Swapping side chains on a minibinder for a CYTH domain protein

The target is a CYTH domain-containing protein from Porphyromonas cangingivalis. The site combines hydrophobic and aromatic strand residues, a helix bearing acidic side chains, and a loop rich in lysine and serine. All structures and outcomes here are computed predictions, and none has been checked at the bench.

Target sequence: MGVEIERKFLLRDEAILSQAERVLTIRQGYIKKSSSLGVRIRVSDDKGFITIKGAKAEGSIVRAEYEYEIPVQDALELLSISGENVISKKRHHIRHDGMLWEVDVFEGDNEGLVLAEVELPDETADVSIPEWIGEEVTGSPEYYNSYLALHPYTTWDEKK

Starting binder, 64 residues with two helices: RKLSDEAIRLFPILRAFMEIYKEIEENDDKDPREKKALEKIIKVLSDLLAEWLKALIRRRRRRR

Predicted complex (target, then binder):
Amino acid sequence: MGVEIERKFLLRDEAILSQAERVLTIRQGYIKKSSSLGVRIRVSDDKGFITIKGAKAEGSIVRAEYEYEIPVQDALELLSISGENVISKKRHHIRHDGMLWEVDVFEGDNEGLVLAEVELPDETADVSIPEWIGEEVTGSPEYYNSYLALHPYTTWDEKK
Amino acid sequence: RKLSDEAIRLFPILRAFMEIYKEIEENDDKDPREKKALEKIIKVLSDLLAEWLKALIRRRRRRR
């Protein structure tokens, strides 16, 4: 079980993408089975993962999450079964002042969206914000991958 | 990360999916794709658990 603390931003300048140290090709889909269990399938390059998400207890801000590496062919099969709500994106690893930024360039039904994330050791950590970072959208549900899978960016009436 | 901790955590998760699958079998209105997805999830998690148990048995045999 892991708890992640992260901040999420829009990008001001996409020229930085050429400086990525690594680019991962990601496809992921969501299988919701009950109010108490959710399933995310991810293929990242040649690796497959299944993530099991437990229900949020009433009054809890944390949801239990367990991720397991699985054979990539099994992950691909599950993505095929989950249907049309598969997210496609390229994740760029960009280092700035010792911090790793993950900049996702979305493709397909979410084309045109670019989101930057940085994971923090705690909520009070001081983060040097690069000049290529734009508006912070941390906590805005419309930018969650699970929301984008159901409400693709290309269908939004208002885009930032 | 210990294999025994992973196996202990995975078992109740697998049981939960088996119960959901049983409920879907009792309801003919459900989308066939949902049933197929559950079957595959149960298979994948069962295989993962089996692999971890095999690894645990091999580690104990090497120590003896």
């Amino acid at each position: 079980m892991g708890v992640e603390i992260e901040r999420k931003f829009l990008l001001r300048d996409e020229a930085i993408l050429s400086q990525a140290e690594r680019v991962l090709t990601i496809r992921q889909g969501y299988i919701k089975k009950s109010s108490s269990l959710g399933v995310r399938i991810r293929v990242s390059d040649d690796k497959g993962f299944i993530t099991i998400k437990g229900a949020k207890a009433e009054g809890s801000i944390v949801r239990a999450e367990y991720e397991y590496e699985i054979p990539v062919q099994d992950a691909l099969e599950l993505l095929s079964i989950s249907g049309e709500n598969v997210i496609s994106k390229k994740r760029h690893h960009i280092r700035h002042d010792g911090m790793l930024w993950e900049v996702d360039v979305f493709e397909g039904d979410n084309e045109g969206l670019v989101l930057a994330e940085v994971e923090l050791p705690d909520e009070t950590a001081d983060v040097s914000i690069p000049e290529w970072i734009g508006e912070e959208v941390t906590g805005s549900p419309e930018y969650y991958n699970s929301y984008l899978a159901l409400h693709p960016y290309t269908t939004w009436d208002e885009k930032k | 990360r210990k294999l025994s901790d992973e196996a202990i955590r995975l078992f109740p998760i697998l049981r939960a999916f088996m119960e959901i699958y049983k409920e879907i079998e009792e309801n003919d209105d459900k989308d066939p794709r949902e049933k197929k997805a559950l079957e595959k999830i149960i298979k994948v998690l069962s295989d993962l658990l089996a692999e971890w148990l095999k690894a645990l048995i091999r580690r104990r045999r090497r120590r003896r």

Each trial modifies the reference, meaning the best design so far. Residues belong to the binder unless marked as the target's.

Trial 1 is L10T+I20E+A37L+W52K. Leu10 and Trp52 rest against target Tyr68, while Ile20 and Ala37 only graze the site. The set is predicted to be neutral and is not kept. Glu20 pairs with target Lys32, Leu37 meets target Ile31 and Ile81, and Lys52 still reaches the tyrosine. Thr10 largely lets go and Leu38 loses target Lys33, so gains and losses may cancel.

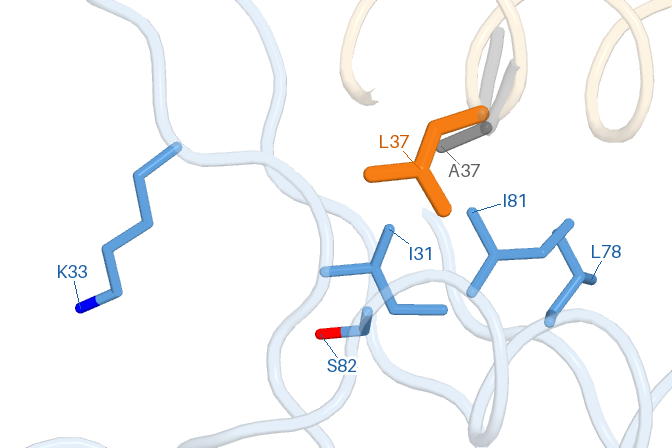
A37L near target Ile31, Leu78 and Ile81, with the old side chain gray, the new one orange and target residues blue. Dashes in these pictures mark polar contacts in a single prediction; the text counts only contacts that most of the models share.

Trial 2 is E6Q+A16M+K40W+V44I. Lys40 forms salt bridges with target Asp74 and Glu77, Val44 sits against target Ile70 and Asp74, and Glu6 and Ala16 are marginal. The calculation strongly disfavors the variant and cannot place it reliably. Losing the salt bridges is a plausible cause, though the other swaps may contribute.

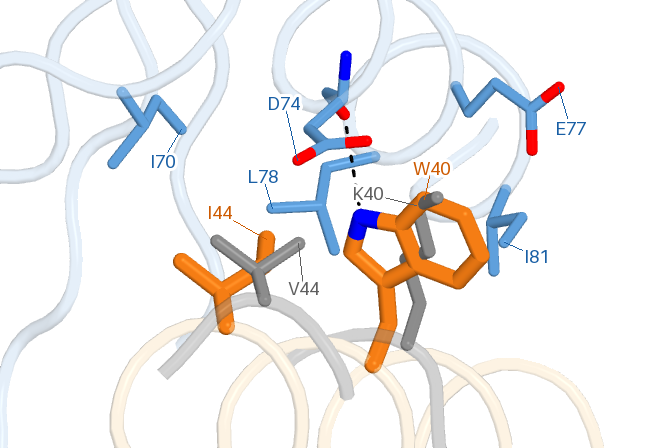
K40W and V44I beside target Ile70, Asp74 and Glu77.

Trial 3, I20M+K40W, replaces the same lysine along with Ile20, which skims the target loop. It comes out far behind in the prediction, again without a dependable placement. The shared K40W suggests that a bulky, uncharged ring suits the acidic patch poorly.

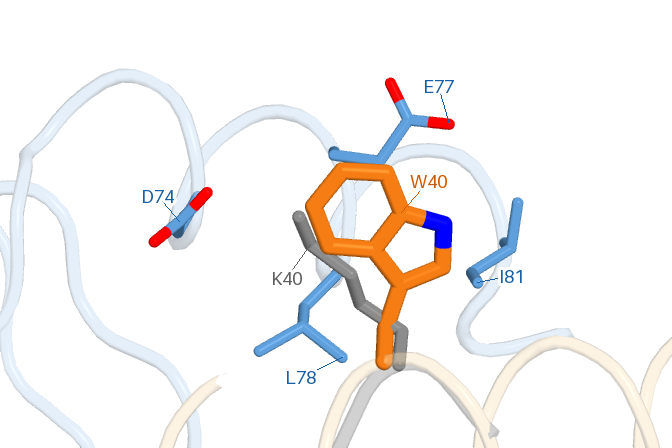
K40W with target Asp74, Glu77 and Leu78.

Trial 4 is A16R+F17L+I20L+E34G. Only Phe17 is firmly engaged, against target Leu37, Val39 and Ile52. The combination is predicted to be highly deleterious. Its docking is uncertain, but leucine may be too small to cover the patch under the phenyl ring.

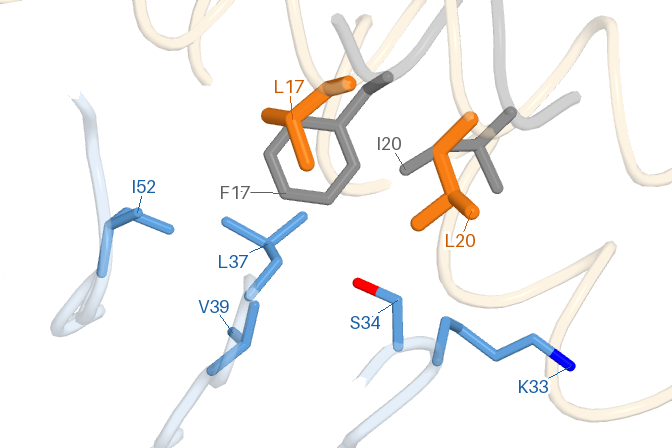
F17L and I20L near target Leu37, Val39 and Ile52.

Trial 5 is I13W+E34Q. Ile13 lies against target Ile52 and Tyr66, and Glu34 brushes target Lys33. The pair underperforms badly in silico. The binder shifts: Trp13 meets target Tyr68, while Arg9, Leu10 and Phe17 lose contacts. Gln34 hydrogen-bonds to target Lys32 and the target Ile31 backbone, apparently without compensating. Tryptophan may be too large for the original seat.

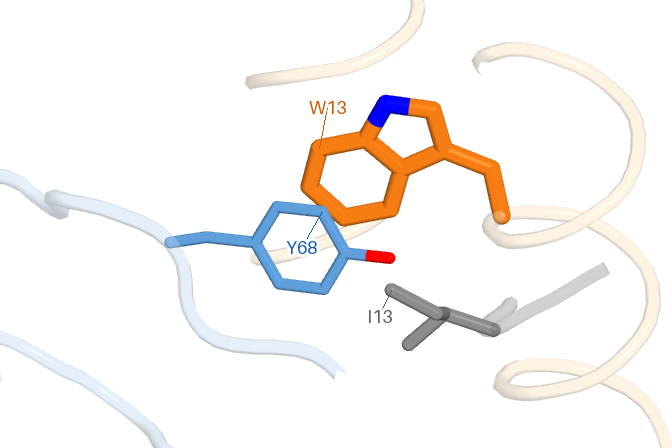
I13W with target Tyr68, the old binder overlaid on the new pose.

Trial 6 is A16Q+K30P. Ala16 scarcely reaches target Leu37, and Lys30, in the binder's loop, has no lasting partner. This pair is predicted to be beneficial and becomes the reference. Gln16 settles against target Leu37, Ile20 against target Ser35 and Leu37, and Ile41 against target Ile50. The longer glutamine may extend the interface and proline may stiffen the turn, but their effects cannot be separated.

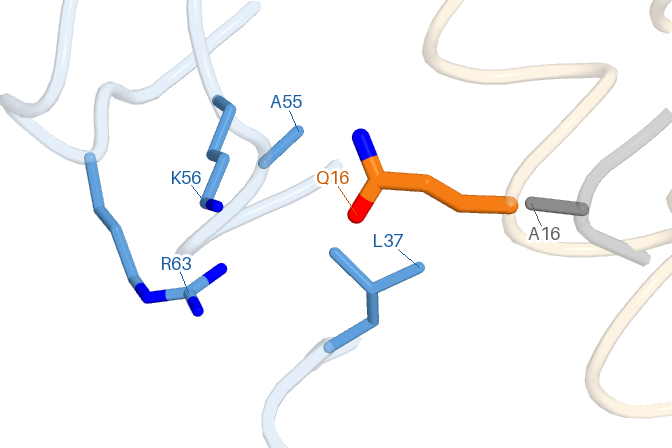
A16Q near target Leu37, Ala55, Lys56 and Arg63.

Trial 7, M18Q+A55E, changes residues with no steady hold on the target. It is predicted to be tolerated, without gain, so the reference stands. Neither new side chain engages, which probably explains the tie, although Ile20 slips off target Ser35.

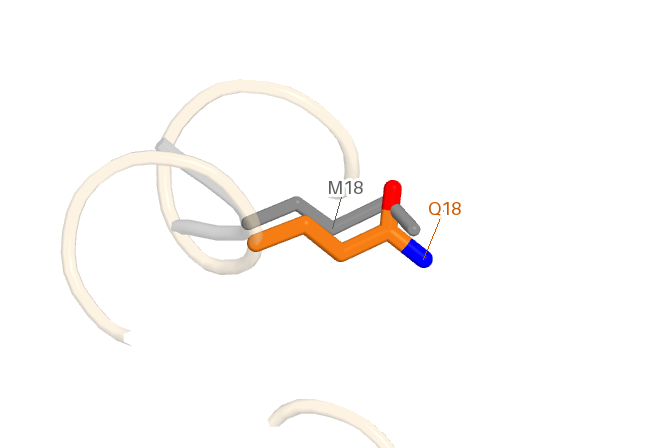
M18Q, with no target residue near enough to draw.

Trial 8 is E6L+L10A+L38Q+V44I. Leu10, and faintly Glu6, touch target Tyr68; Leu38 meets target Lys33; Val44 meets target Ile70 and Asp74. The set is predicted to be severely damaging, and no clear docking emerges. V44I also appears in trial 2, hinting at little room for an extra carbon, but it is never tested alone.

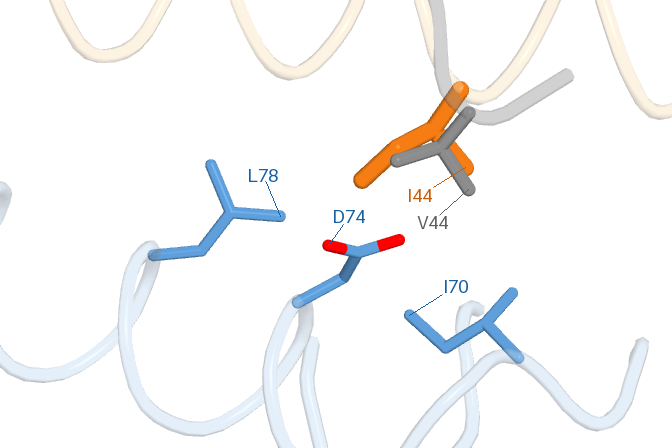
V44I among target Ile70, Asp74 and Leu78.

Trial 9 is F17H+L45A. Both old residues contact target Ile52, with Phe17 also covering target Leu37 and Val39. The prediction puts this variant far behind, with its position unresolved. A more polar ring and a shortened side chain probably leave the hydrophobic strands poorly covered.

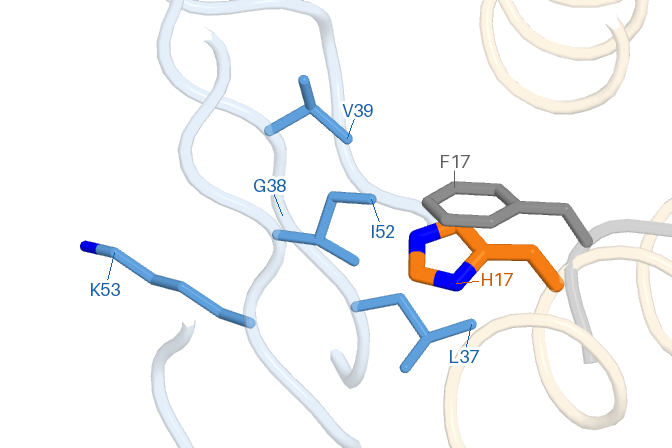
F17H facing target Leu37, Val39 and Ile52.

Trial 10 is A7V+P12G+I20E+A50V. Only Ile20 has steady partners, target Ser35 and Leu37. The variant outperforms the reference in silico and replaces it. Glu20 forms a salt bridge with target Lys33 and a hydrogen bond to target Ser35, chemistry that suits this polar loop. The other swaps make no steady contacts but could act through the fold. I20E is also in neutral trial 1, paired with a different lysine, so its value may depend on context.

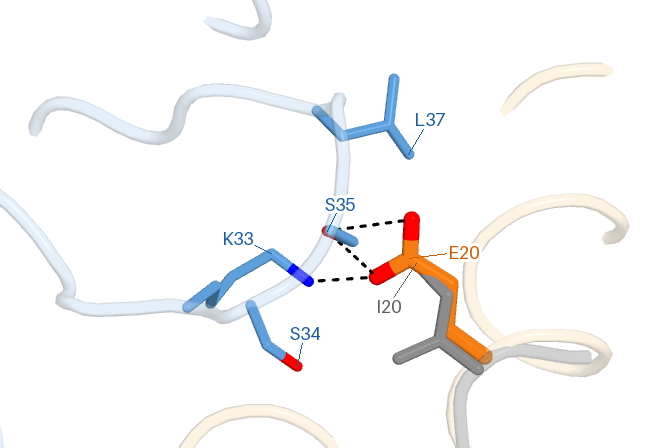
I20E beside target Lys33, Ser35 and Leu37.

Trial 11 is F17W+E34D. Phe17 occupies its hydrophobic patch, and Glu34 skirts the target loop. The calculation disfavors the pair by a wide margin. Trp17 leaves target Ile52 and reaches target Lys33, which now pairs with Asp34, while Glu20 loses its loop contacts. The larger ring, a competing acid, or both may be responsible.

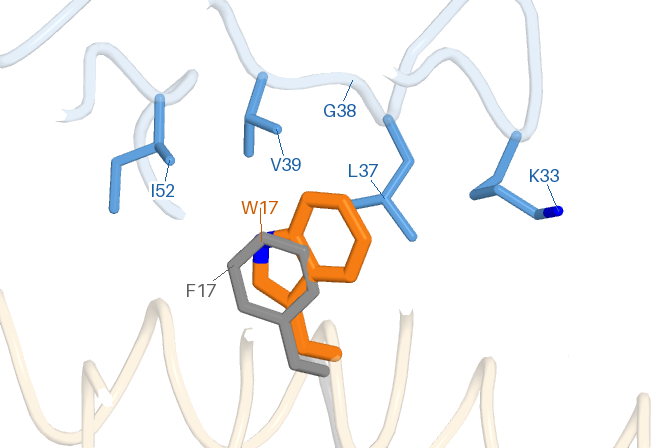
F17W with target Lys33, Leu37, Val39 and Ile52.

Trial 12 is R9F+K40Y. Arg9 leans on target Tyr66, and Lys40 pairs with the target's helix acids. These swaps are predicted to be strongly deleterious. Tyr40 hydrogen-bonds to target Asp74, probably a poor substitute for salt bridges. Phe9 adds target Ile52, but Phe17 loses it and Ile13 loses target Tyr66 and Tyr68, suggesting that the new contacts displace useful ones.

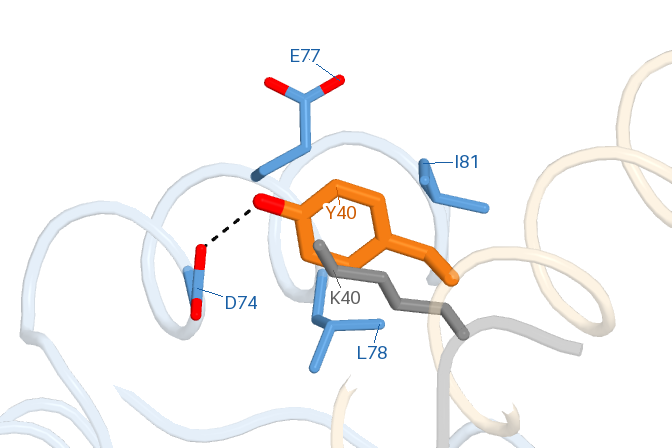
K40Y next to target Asp74, Glu77 and Leu78.

Trial 13 is R9F+L10A+E20S+A37R. Arg9 and Leu10 contact the target tyrosines, Glu20 holds the target loop, and Ala37 grazes target Ile31, Leu78 and Ile81. The design comes out far behind in the prediction and cannot be docked with confidence. Serine cannot keep the salt bridge, and arginine may fit poorly among hydrophobic neighbors, but no single cause is established.

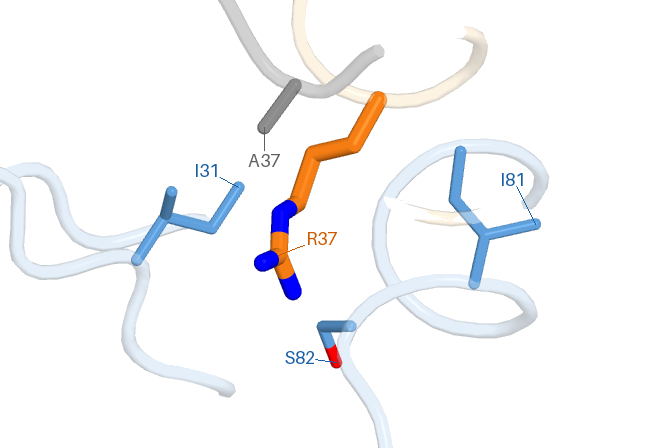
A37R near target Ile31, Ile81 and Ser82.

Trial 14 is L10F+I41L. Leu10 touches target Tyr68, and Ile41 sits on target Val39 and Ile50. The variant greatly underperforms in silico. Phe10 keeps the tyrosine while Ile13 loses it, and Leu41 trades target Ile50 for target Leu78. Side-chain shape may matter, though these modest changes do not fully explain so large a drop.

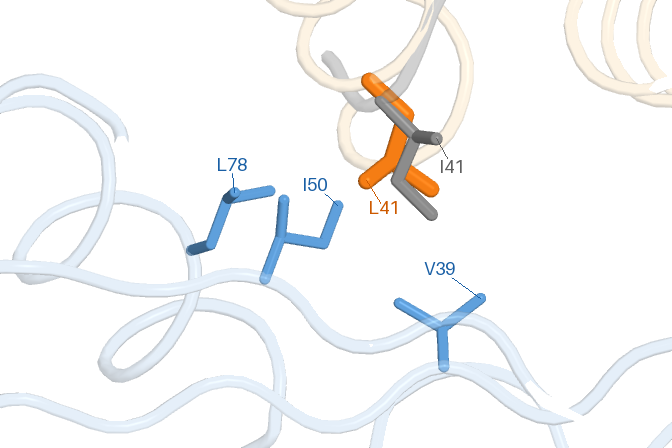
I41L among target Val39, Ile50 and Leu78.

Trial 15 is R9L+L10Y+F17A+L45G. Arg9 and Leu10 meet the target tyrosines, Phe17 covers its patch, and Leu45 now just brushes target Ile50. The set is predicted to be very damaging, with no trustworthy placement. Removing the phenyl ring likely leaves a gap, and glycine may weaken the second helix.

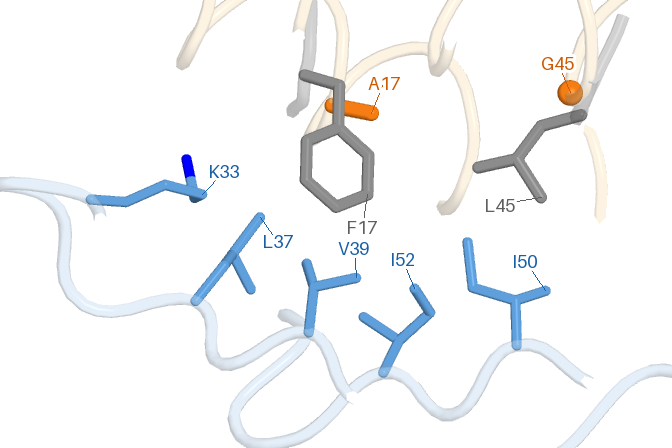
F17A and L45G near target Val39, Ile50 and Ile52, with the variant overlaid on the reference pose.

Trial 16 is R9D+R33H. Arg9 lies along target Tyr66, and Arg33 lightly touches target Ile81, Ser82 and Gly83. The pair comes out about level in the prediction, leaving the reference unchanged. Asp9 keeps the tyrosine contact and His33 stays peripheral, so positive charge seems dispensable at both positions.

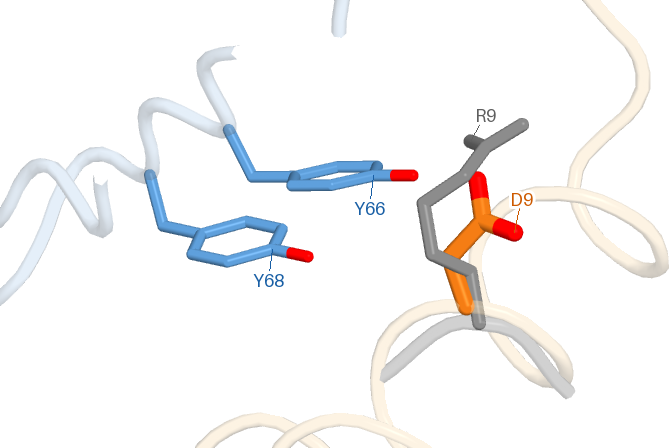
R9D beside target Tyr66 and Tyr68.

Trial 17 is L10E+F17Q+E20Q+I41M. Leu10, Phe17 and Ile41 contact the target strands, while Glu20 pairs with target Lys33. The set is heavily disfavored by the calculation, which finds no convincing arrangement. Polar groups on hydrophobic surfaces and a lost charge pair could both contribute.

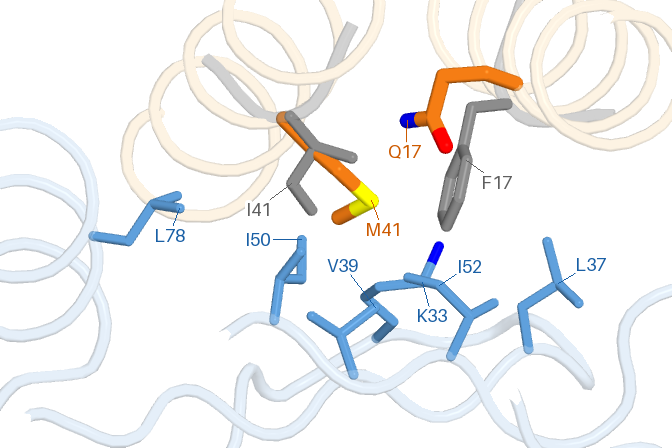
I41M and F17Q near target Val39, Ile50 and Ile52, with the variant overlaid on the reference pose.

The best design overall comes from trial 10 and carries A16Q+K30P together with A7V+P12G+I20E+A50V. It comes out far ahead of the start in the prediction, with a confidently modelled interface.

Final sequence: RKLSDEVIRLFGILRQFMEEYKEIEENDDPDPREKKALEKIIKVLSDLLVEWLKALIRRRRRRR

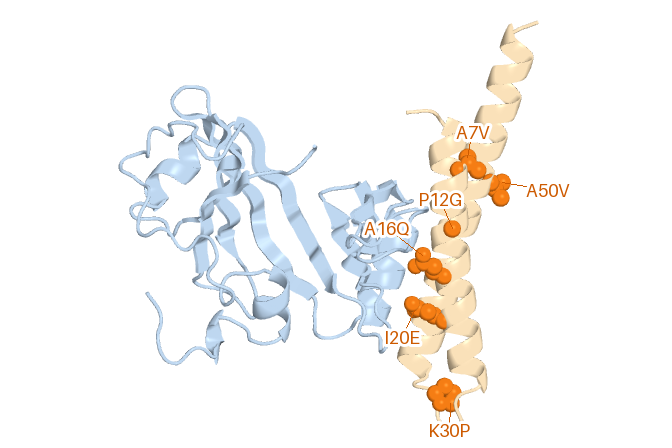
The final complex, with the target pale blue, the binder pale orange and side chains that differ from the start as orange spheres.

For this target, the predictions favor a closely fitted hydrophobic center: Phe17 on target Leu37, Val39 and Ile52, Ile13 on target Ile52, Tyr66 and Tyr68, Ile41 on target Val39 and Ile50, and a compact Val44 on target Ile70. Leu10, Leu48 and Trp52 surround target Tyr68. At the edges they favor complementary charges, with Lys40 facing target Asp74 and Glu77 and Glu20 facing target Lys33, alongside a side chain at 16 long enough to reach target Leu37.

Positions 9, 10, 33 and 52 accept some polar replacements. The predictions argue against replacing Phe17, putting aromatics at 13 or 40, or reshaping Ile41 and Val44, although each of these warnings rests on swaps made in combination.